Designing a nanobody against fructose-6-phosphate aldolase

The starting design is a nanobody whose three CDR loops rest against strands and a loop of its target, a Bacteroidota fructose-6-phosphate aldolase, possibly one domain of it.

Target: MYLIKVKGVAKIPDYVQLRDDSFTLLAYFRVDRPDKSLEKIGLGDKLSYIMAIVRDLPFGQIKKIEL

Starting nanobody: QVQLVESGGALVQPGGSLRLSCAASGFTDDNYALRWYRQAPGKEREWVAGMLIGFGLTSYEDSVKGRFTISRDDARNTVYLQMNSLKPEDTAVYYCNVDGYDIYWGQGTQVTVSS

Co-folded model of the target and the binder:
Amino acid sequence: MYLIKVKGVAKIPDYVQLRDDSFTLLAYFRVDRPDKSLEKIGLGDKLSYIMAIVRDLPFGQIKKIEL
Amino acid sequence: QVQLVESGGALVQPGGSLRLSCAASGFTDDNYALRWYRQAPGKEREWVAGMLIGFGLTSYEDSVKGRFTISRDDARNTVYLQMNSLKPEDTAVYYCNVDGYDIYWGQGTQVTVSS
């Protein structure tokens, strides 16, 4: 899976894309509101793990993760 | 409005090469994936290759790895699929797909690999 951290512009908040290995968008969520989106796709138990990575990921960067 | 137009489908001999194009227009940023799918007669549509736009990161289905190459011409907003060492099993309608906030599909282009 891939995490992509996107810098918000104008009134669009900073957000994250989660994509699978075929680049299907599995979820996107605001950096400050991740919980509901991750729960919707069955990754609520990975919230702390994912957000620890997102916290340290620079904007405009991509990170491959294993879940 | 987003539009996807595929081109380049043809009849080619086994072992031949072909380059498909997907012209994409109407996008406001690079936060999407552009993908190629194919559908052979009587089969389900299957993922072939993809590019994460903005990063240039590519991914391929195992059976095409090493034979197919996805690339982008940023100046023309066009993504290519270079297909080498073509086999009869590659015969299908090839579709361009965009996976962003919304999902878009092209109409498809026919590739036929036959002697």
């Amino acid at each position: 899976m891939y995490l992509i951290k996107v810098k918000g512009v104008a009134k669009i908040p900073d957000y994250v894309q989660l994509r699978d290995d075929s680049f299907t968008l599995l979820a996107y969520f605001r950096v400050d509101r991740p919980d509901k989106s991750l729960e919707k796709i069955g990754l609520g138990d990975k919230l702390s793990y994912i957000m620890a990575i997102v916290r340290d990921l620079p904007f405009g960067q991509i990170k491959k993760i294993e879940l | 409005q987003v539009q996807l137009v595929e081109s380049g489908g043809a009849l080619v001999q086994p072992g031949g090469s072909l380059r498909l194009s997907c012209a994409a227009s109407g996008f406001t940023d690079d936060n999407y994936a552009l993908r190629w799918y194919r559908q052979a007669p009587g089969k389900e549509r299957e993922w072939v290759a993809g590019m994460l736009i903005g990063f240039g990161l590519t991914s391929y289905e195992d059976s095409v790895k090493g034979r197919f190459t996805i690339s982008r011409d940023d100046a023309r907003n066009t993504v290519y699929l270079q297909m080498n060492s073509l086999k009869p099993e590659d015969t299908a309608v090839y579709y361009c797909n965009v996976d962003g906030y919304d999902i878009y599909w092209g109409q498809g282009t026919q590739v036929t690999v036959s002697s």

Numbering is sequential along each chain rather than by an antibody scheme. The nanobody's Arg35, Trp47, Leu52, Leu57 and Ser59 gather around the target loop from Asp21 to Leu25. Its Asn31, Phe55 and Tyr101 lie on the strands, and its Asp99 pairs with target Arg19. All structures, and all verdicts on whether binding rises, falls or holds, are computed rather than measured.

Problem: Tyr32 grazes target Arg19, Leu52 rests on target Arg19 and Phe23, and Leu57 on target Tyr2 and Phe23. What do Y32P, L52F and L57Y do?

Solution: The predicted loss is large, with no reliable pose. Two new rings may crowd the site, or proline may distort CDR1.

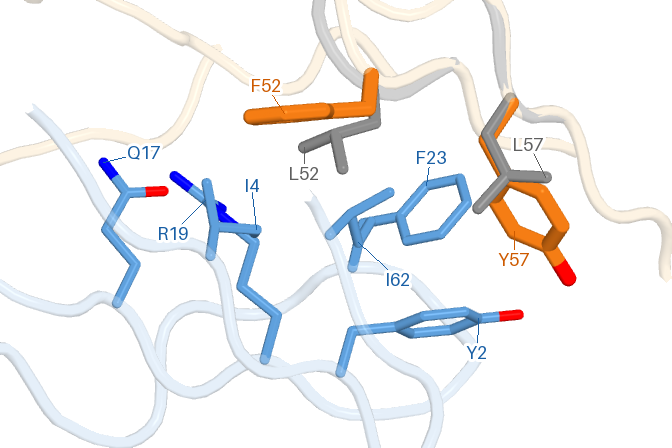
L52F and L57Y overlaid on the starting pose near target Phe23, with old side chains gray, new ones orange and target residues blue. Throughout, dashed lines are the polar contacts of just the one model drawn; the discussion ignores those that don't recur across predictions.

Problem: Met51 brushes target Phe23, while Ser59 contacts that ring and hydrogen-bonds to the target's Asp21 backbone. How do M51V and S59E fare?

Solution: Predicted affinity holds about level, and the starting design remains the template. Glu59 trades the backbone bond for one to target Tyr2, perhaps an even exchange.

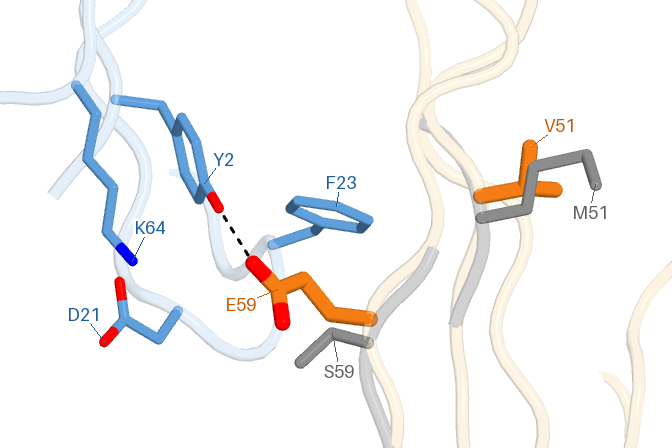
S59E and M51V near target Tyr2, Asp21 and Phe23.

Problem: Asn31 meets target Val6 and Gln17, Gly50 and Leu52 adjoin target Phe23, and Phe55 covers target Ile4 and Gly60 through Ile62. What about N31S, G50S, L52F and F55Y?

Solution: The candidate scores far below the template. Its placement is uncertain, so contacts cannot identify the cause.

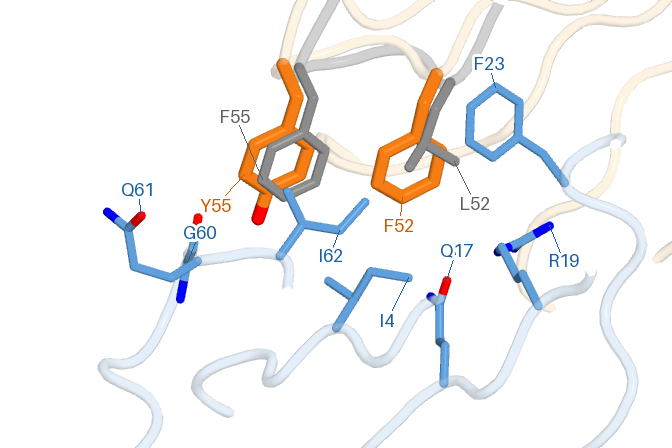
F55Y and L52F near target Ile4, Phe23 and Ile62.

Problem: Phe55 covers the target's Ile4 and Ile62 patch, and Thr58 skims target Phe23. What follows from F55V and T58H?

Solution: Predicted affinity decreases sharply. His58 still skims Phe23, but Val55 hardly reaches the patch, so lost hydrophobic packing is the likely cause.

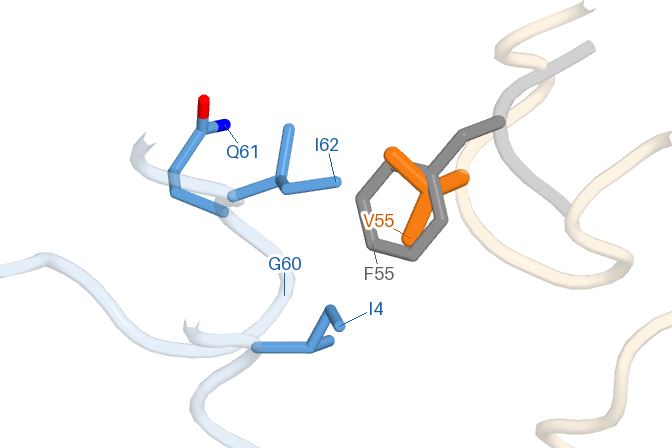
F55V beside target Ile4, Gly60 and Ile62.

Problem: Tyr32 grazes target Arg19, Asp99 forms a salt bridge with it, and Phe55 sits on the patch. How do Y32M, F55W and D99N compare?

Solution: They bring a predicted gain and form the new template. Trp55 picks up target Val6 and releases Gln61, while Asn99 replaces the salt bridge with a hydrogen bond and keeps the backbone bonds. The broader ring may help, though its effect is not isolated.

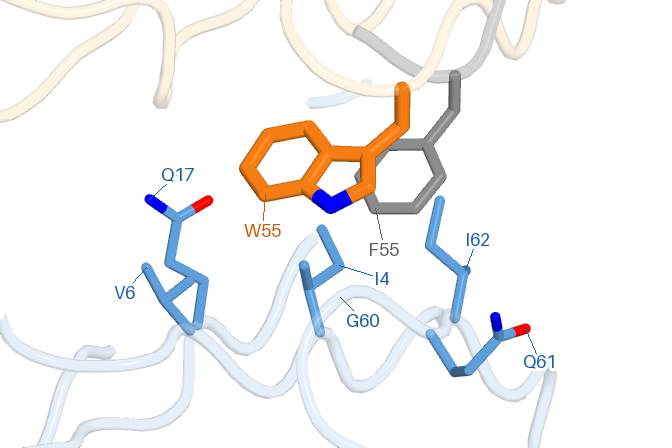
F55W beside target Ile4, Val6 and Ile62.

Problem: Asp30 has no stable contact, Asn31 bonds to target Tyr15 and Gln17, Trp55 covers the patch, and Asn99 bonds to target Arg19 and Leu25. What do D30S, N31F, W55S and N99D yield?

Solution: A large predicted loss results. Asp99 regains its salt bridge without the backbone bonds, Phe31 leans on target Gln17, and Ser55 only brushes target Ile62. Uncovering the patch probably contributes.

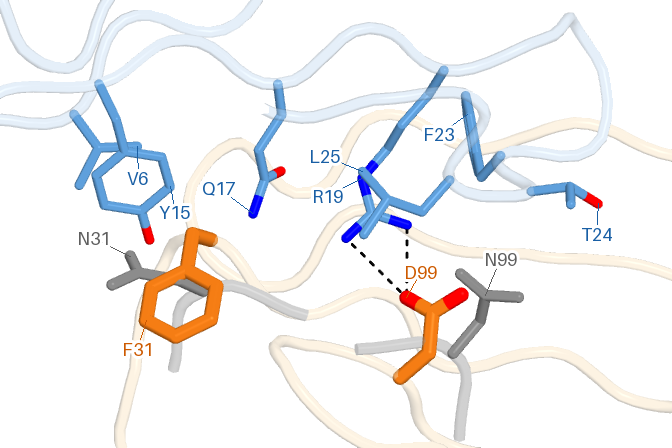
N99D and N31F near target Gln17, Arg19 and Leu25.

Problem: Arg35 hydrogen-bonds to target Ser22 and Thr24, Ser59 bonds to target Asp21, and Thr58 skims target Phe23. What happens with R35N, T58D and S59Y?

Solution: This candidate scores far below the template and finds no dependable pose. Asparagine may be too short to supply arginine's bonds to the loop.

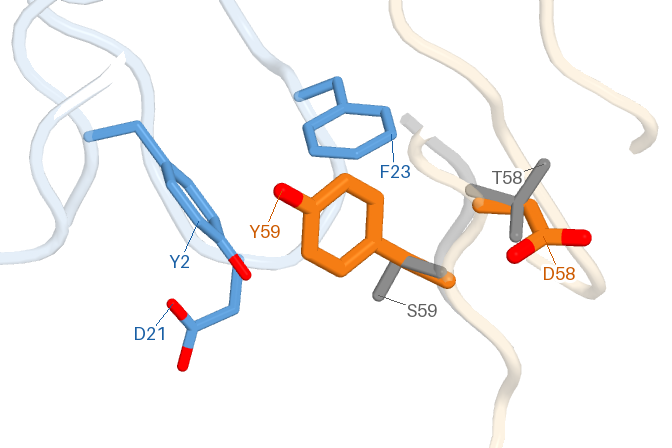
S59Y and T58D overlaid on the template's pose near target Asp21 and Phe23.

Problem: Trp55 spans the patch and target Val6, while Tyr101 bonds to target Tyr15 and lies against target Tyr28. Where do W55F and Y101L lead?

Solution: Predicted affinity decreases. Phe55 exchanges target Val6 for Gln61, and Leu101 keeps only target Tyr28. Either the smaller ring or the missing hydrogen bond could be responsible.

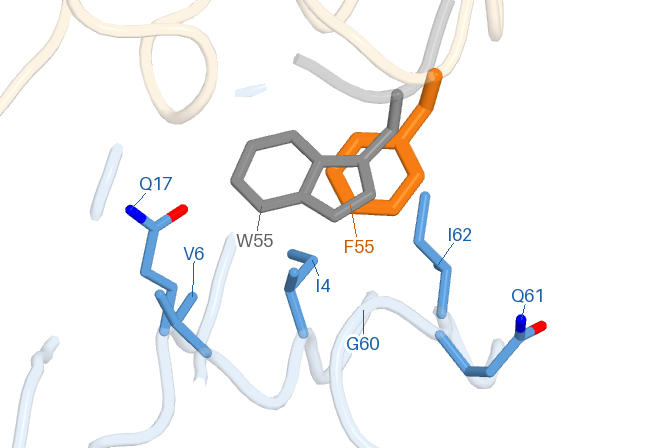
W55F beside target Ile4, Val6 and Gln61.

Problem: Leu52 touches target Ile4, Arg19 and Phe23, and Ser59 bonds to target Asp21. What is the effect of L52V and S59P?

Solution: The predicted loss is large and the pose unresolved. Valine may leave a gap, and proline cannot donate serine's hydrogen bond.

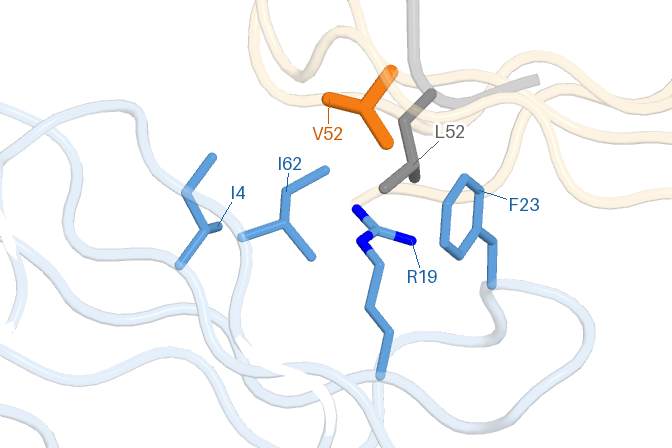
L52V near target Ile4, Arg19 and Phe23.

Problem: Asn31 and Tyr101 both hydrogen-bond to target Tyr15, Gly54 has no lasting contact, and Trp55 covers the patch. How do N31Y, G54A, W55F and Y101I fare?

Solution: The candidate scores above the template and replaces it. Tyr31 lies on target Ile4 and Val6 and keeps the backbone bond to target Gln17, while Ile101 rests on target Tyr28. Since W55F with Y101L scored lower, Tyr31 plausibly compensates by covering Val6, though Ala54 or Ile101 may also help.

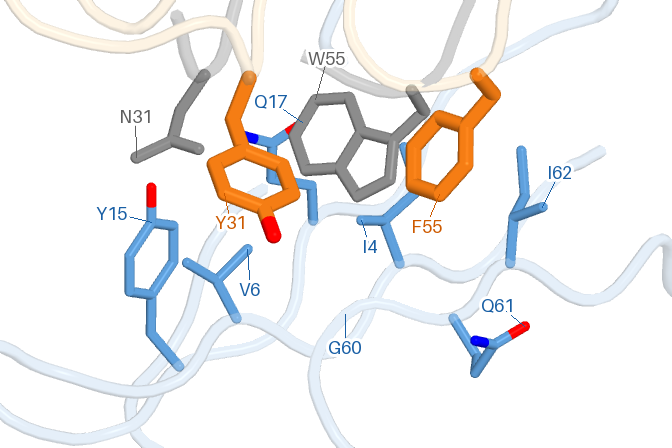
W55F and N31Y near target Ile4, Val6 and Gln17.

Problem: Tyr31 covers target Ile4 and Val6, and Arg35 bonds to target Ser22 and Thr24. What about Y31L and R35D?

Solution: Predicted affinity decreases steeply, and no convincing pose emerges. Aspartate cannot donate arginine's hydrogen bonds, and leucine may cover less of the strand.

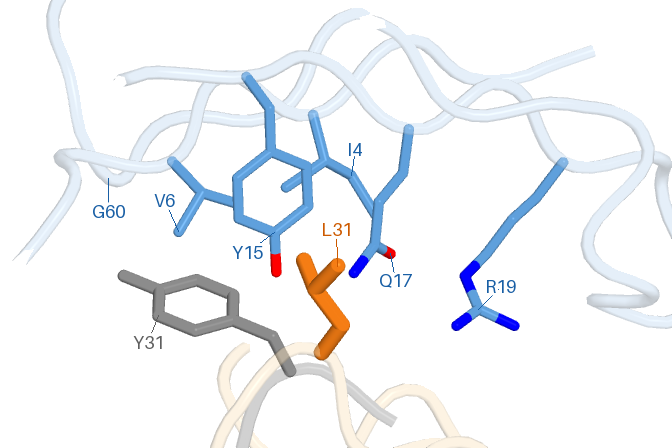
Y31L overlaid on the template's pose near target Ile4 and Val6.

Problem: Gly50 just reaches target Phe23, and Leu57 presses against target Tyr2 and Phe23. What do G50F and L57S do?

Solution: They cause a large predicted loss, with no trustworthy placement. A ring may not fit where glycine sat, and serine offers little hydrophobic surface.

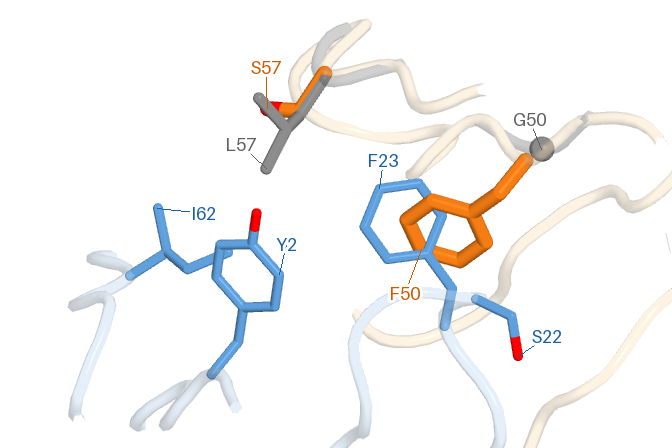
G50F and L57S overlaid on the template's pose near target Tyr2 and Phe23.

Problem: Tyr31 covers target Ile4 and Val6, Leu57 meets target Tyr2 and Phe23, Gly100 grazes target Arg19 and Leu25, and Ile101 contacts target Tyr28. What follows from Y31R, L57Y, G100K and I101D?

Solution: The result scores far below the template. Tyr57 adds target Ile62, but Arg31 moves to target Leu25 and Tyr28, Asp101 loses steady contact, and Ser59 and Asn99 each lose a hydrogen bond. The new charges probably suit these nonpolar surfaces poorly.

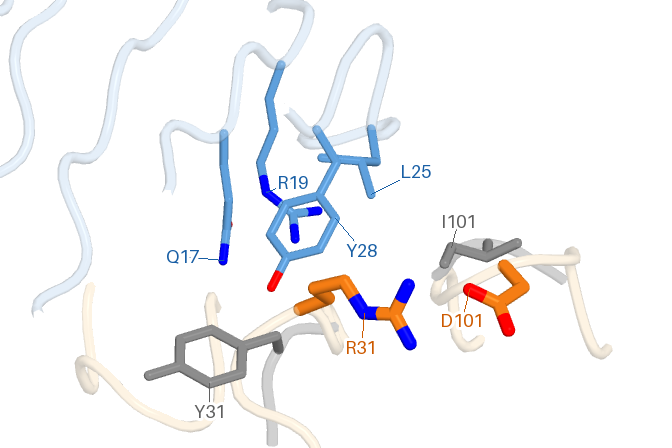
Y31R and I101D near target Leu25 and Tyr28, with the template overlaid on the new pose.

Problem: Met32 brushes target Arg19, and Ile103 has no consistent contact. How do M32Y and I103E compare?

Solution: Predicted affinity increases, and both mutations enter the template. Tyr32 still only brushes Arg19 and Glu103 finds no steady partner, so the contacts do not explain the gain.

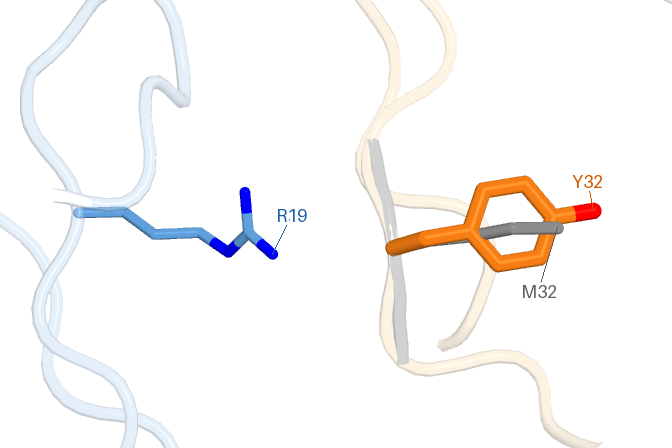
M32Y beside target Arg19.

Problem: Arg35 bonds to target Ser22 and Thr24, and Ser59 to target Asp21. What happens with R35Y and S59I?

Solution: The predicted loss is large, and the pose is uncertain. Removing both sets of hydrogen bonds likely loosens the hold on the loop.

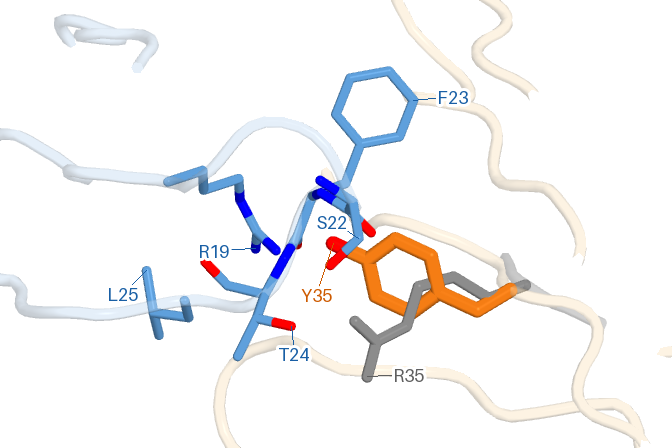
R35Y overlaid on the template's pose near target Ser22 and Thr24.

Problem: Tyr31 covers target Ile4 and Val6, Leu52 meets target Arg19 and Phe23, and Phe55 occupies the patch. Where do Y31N, L52F and F55L lead?

Solution: The candidate scores below the template. Phe52 adds target Ile4, but Asn31 loses it and Leu55 retains only target Ile62. Thinner coverage of the strands probably outweighs the added contact.

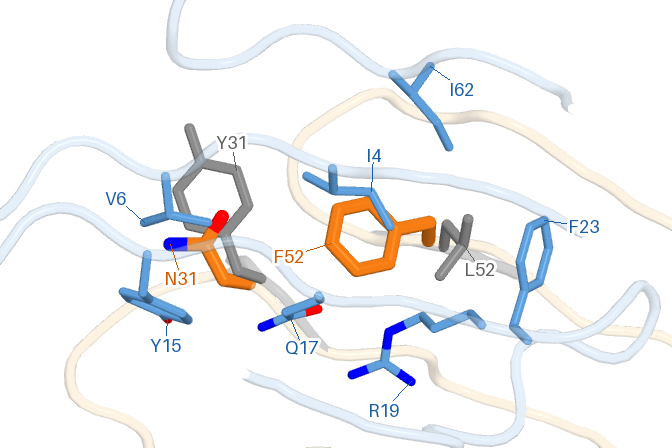
Y31N and L52F near target Ile4, Val6 and Phe23.

The best design is the template produced by M32Y and I103E. It differs from the start by N31Y, G54A, D99N, Y101I and I103E, scores far above it, and has a confidently predicted interface.

Final nanobody: QVQLVESGGALVQPGGSLRLSCAASGFTDDYYALRWYRQAPGKEREWVAGMLIAFGLTSYEDSVKGRFTISRDDARNTVYLQMNSLKPEDTAVYYCNVNGIDEYWGQGTQVTVSS

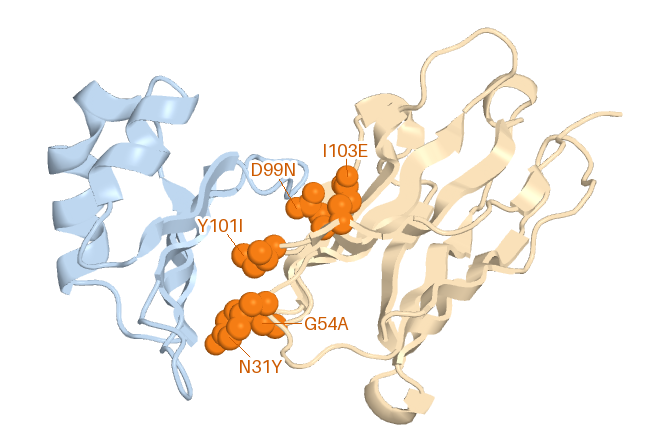
The final complex, with the target pale blue, the nanobody pale orange and side chains that differ from the start as orange spheres.

On the target's strands, the predictions favor broad hydrophobic cover: phenylalanine or tryptophan at nanobody position 55 over target Ile4, Gly60 and Ile62, and, alongside Phe55, tyrosine at 31 over target Ile4 and Val6. In CDR3 they accept neutral Asn99 bonding to target Arg19 and Leu25, so that salt bridge appears optional, and tyrosine or isoleucine at 101 against target Tyr28.

Around the target's loop, they favor keeping the nanobody's Arg35 as a hydrogen-bond donor, Gly50 small, Leu52 and Leu57 against target Phe23, and a hydrogen-bonding serine or glutamate at 59. They argue against replacing Arg35, shrinking position 55 below an aromatic ring, or putting charges at 31 and 101. Because every candidate combines mutations, each of these preferences is an inference.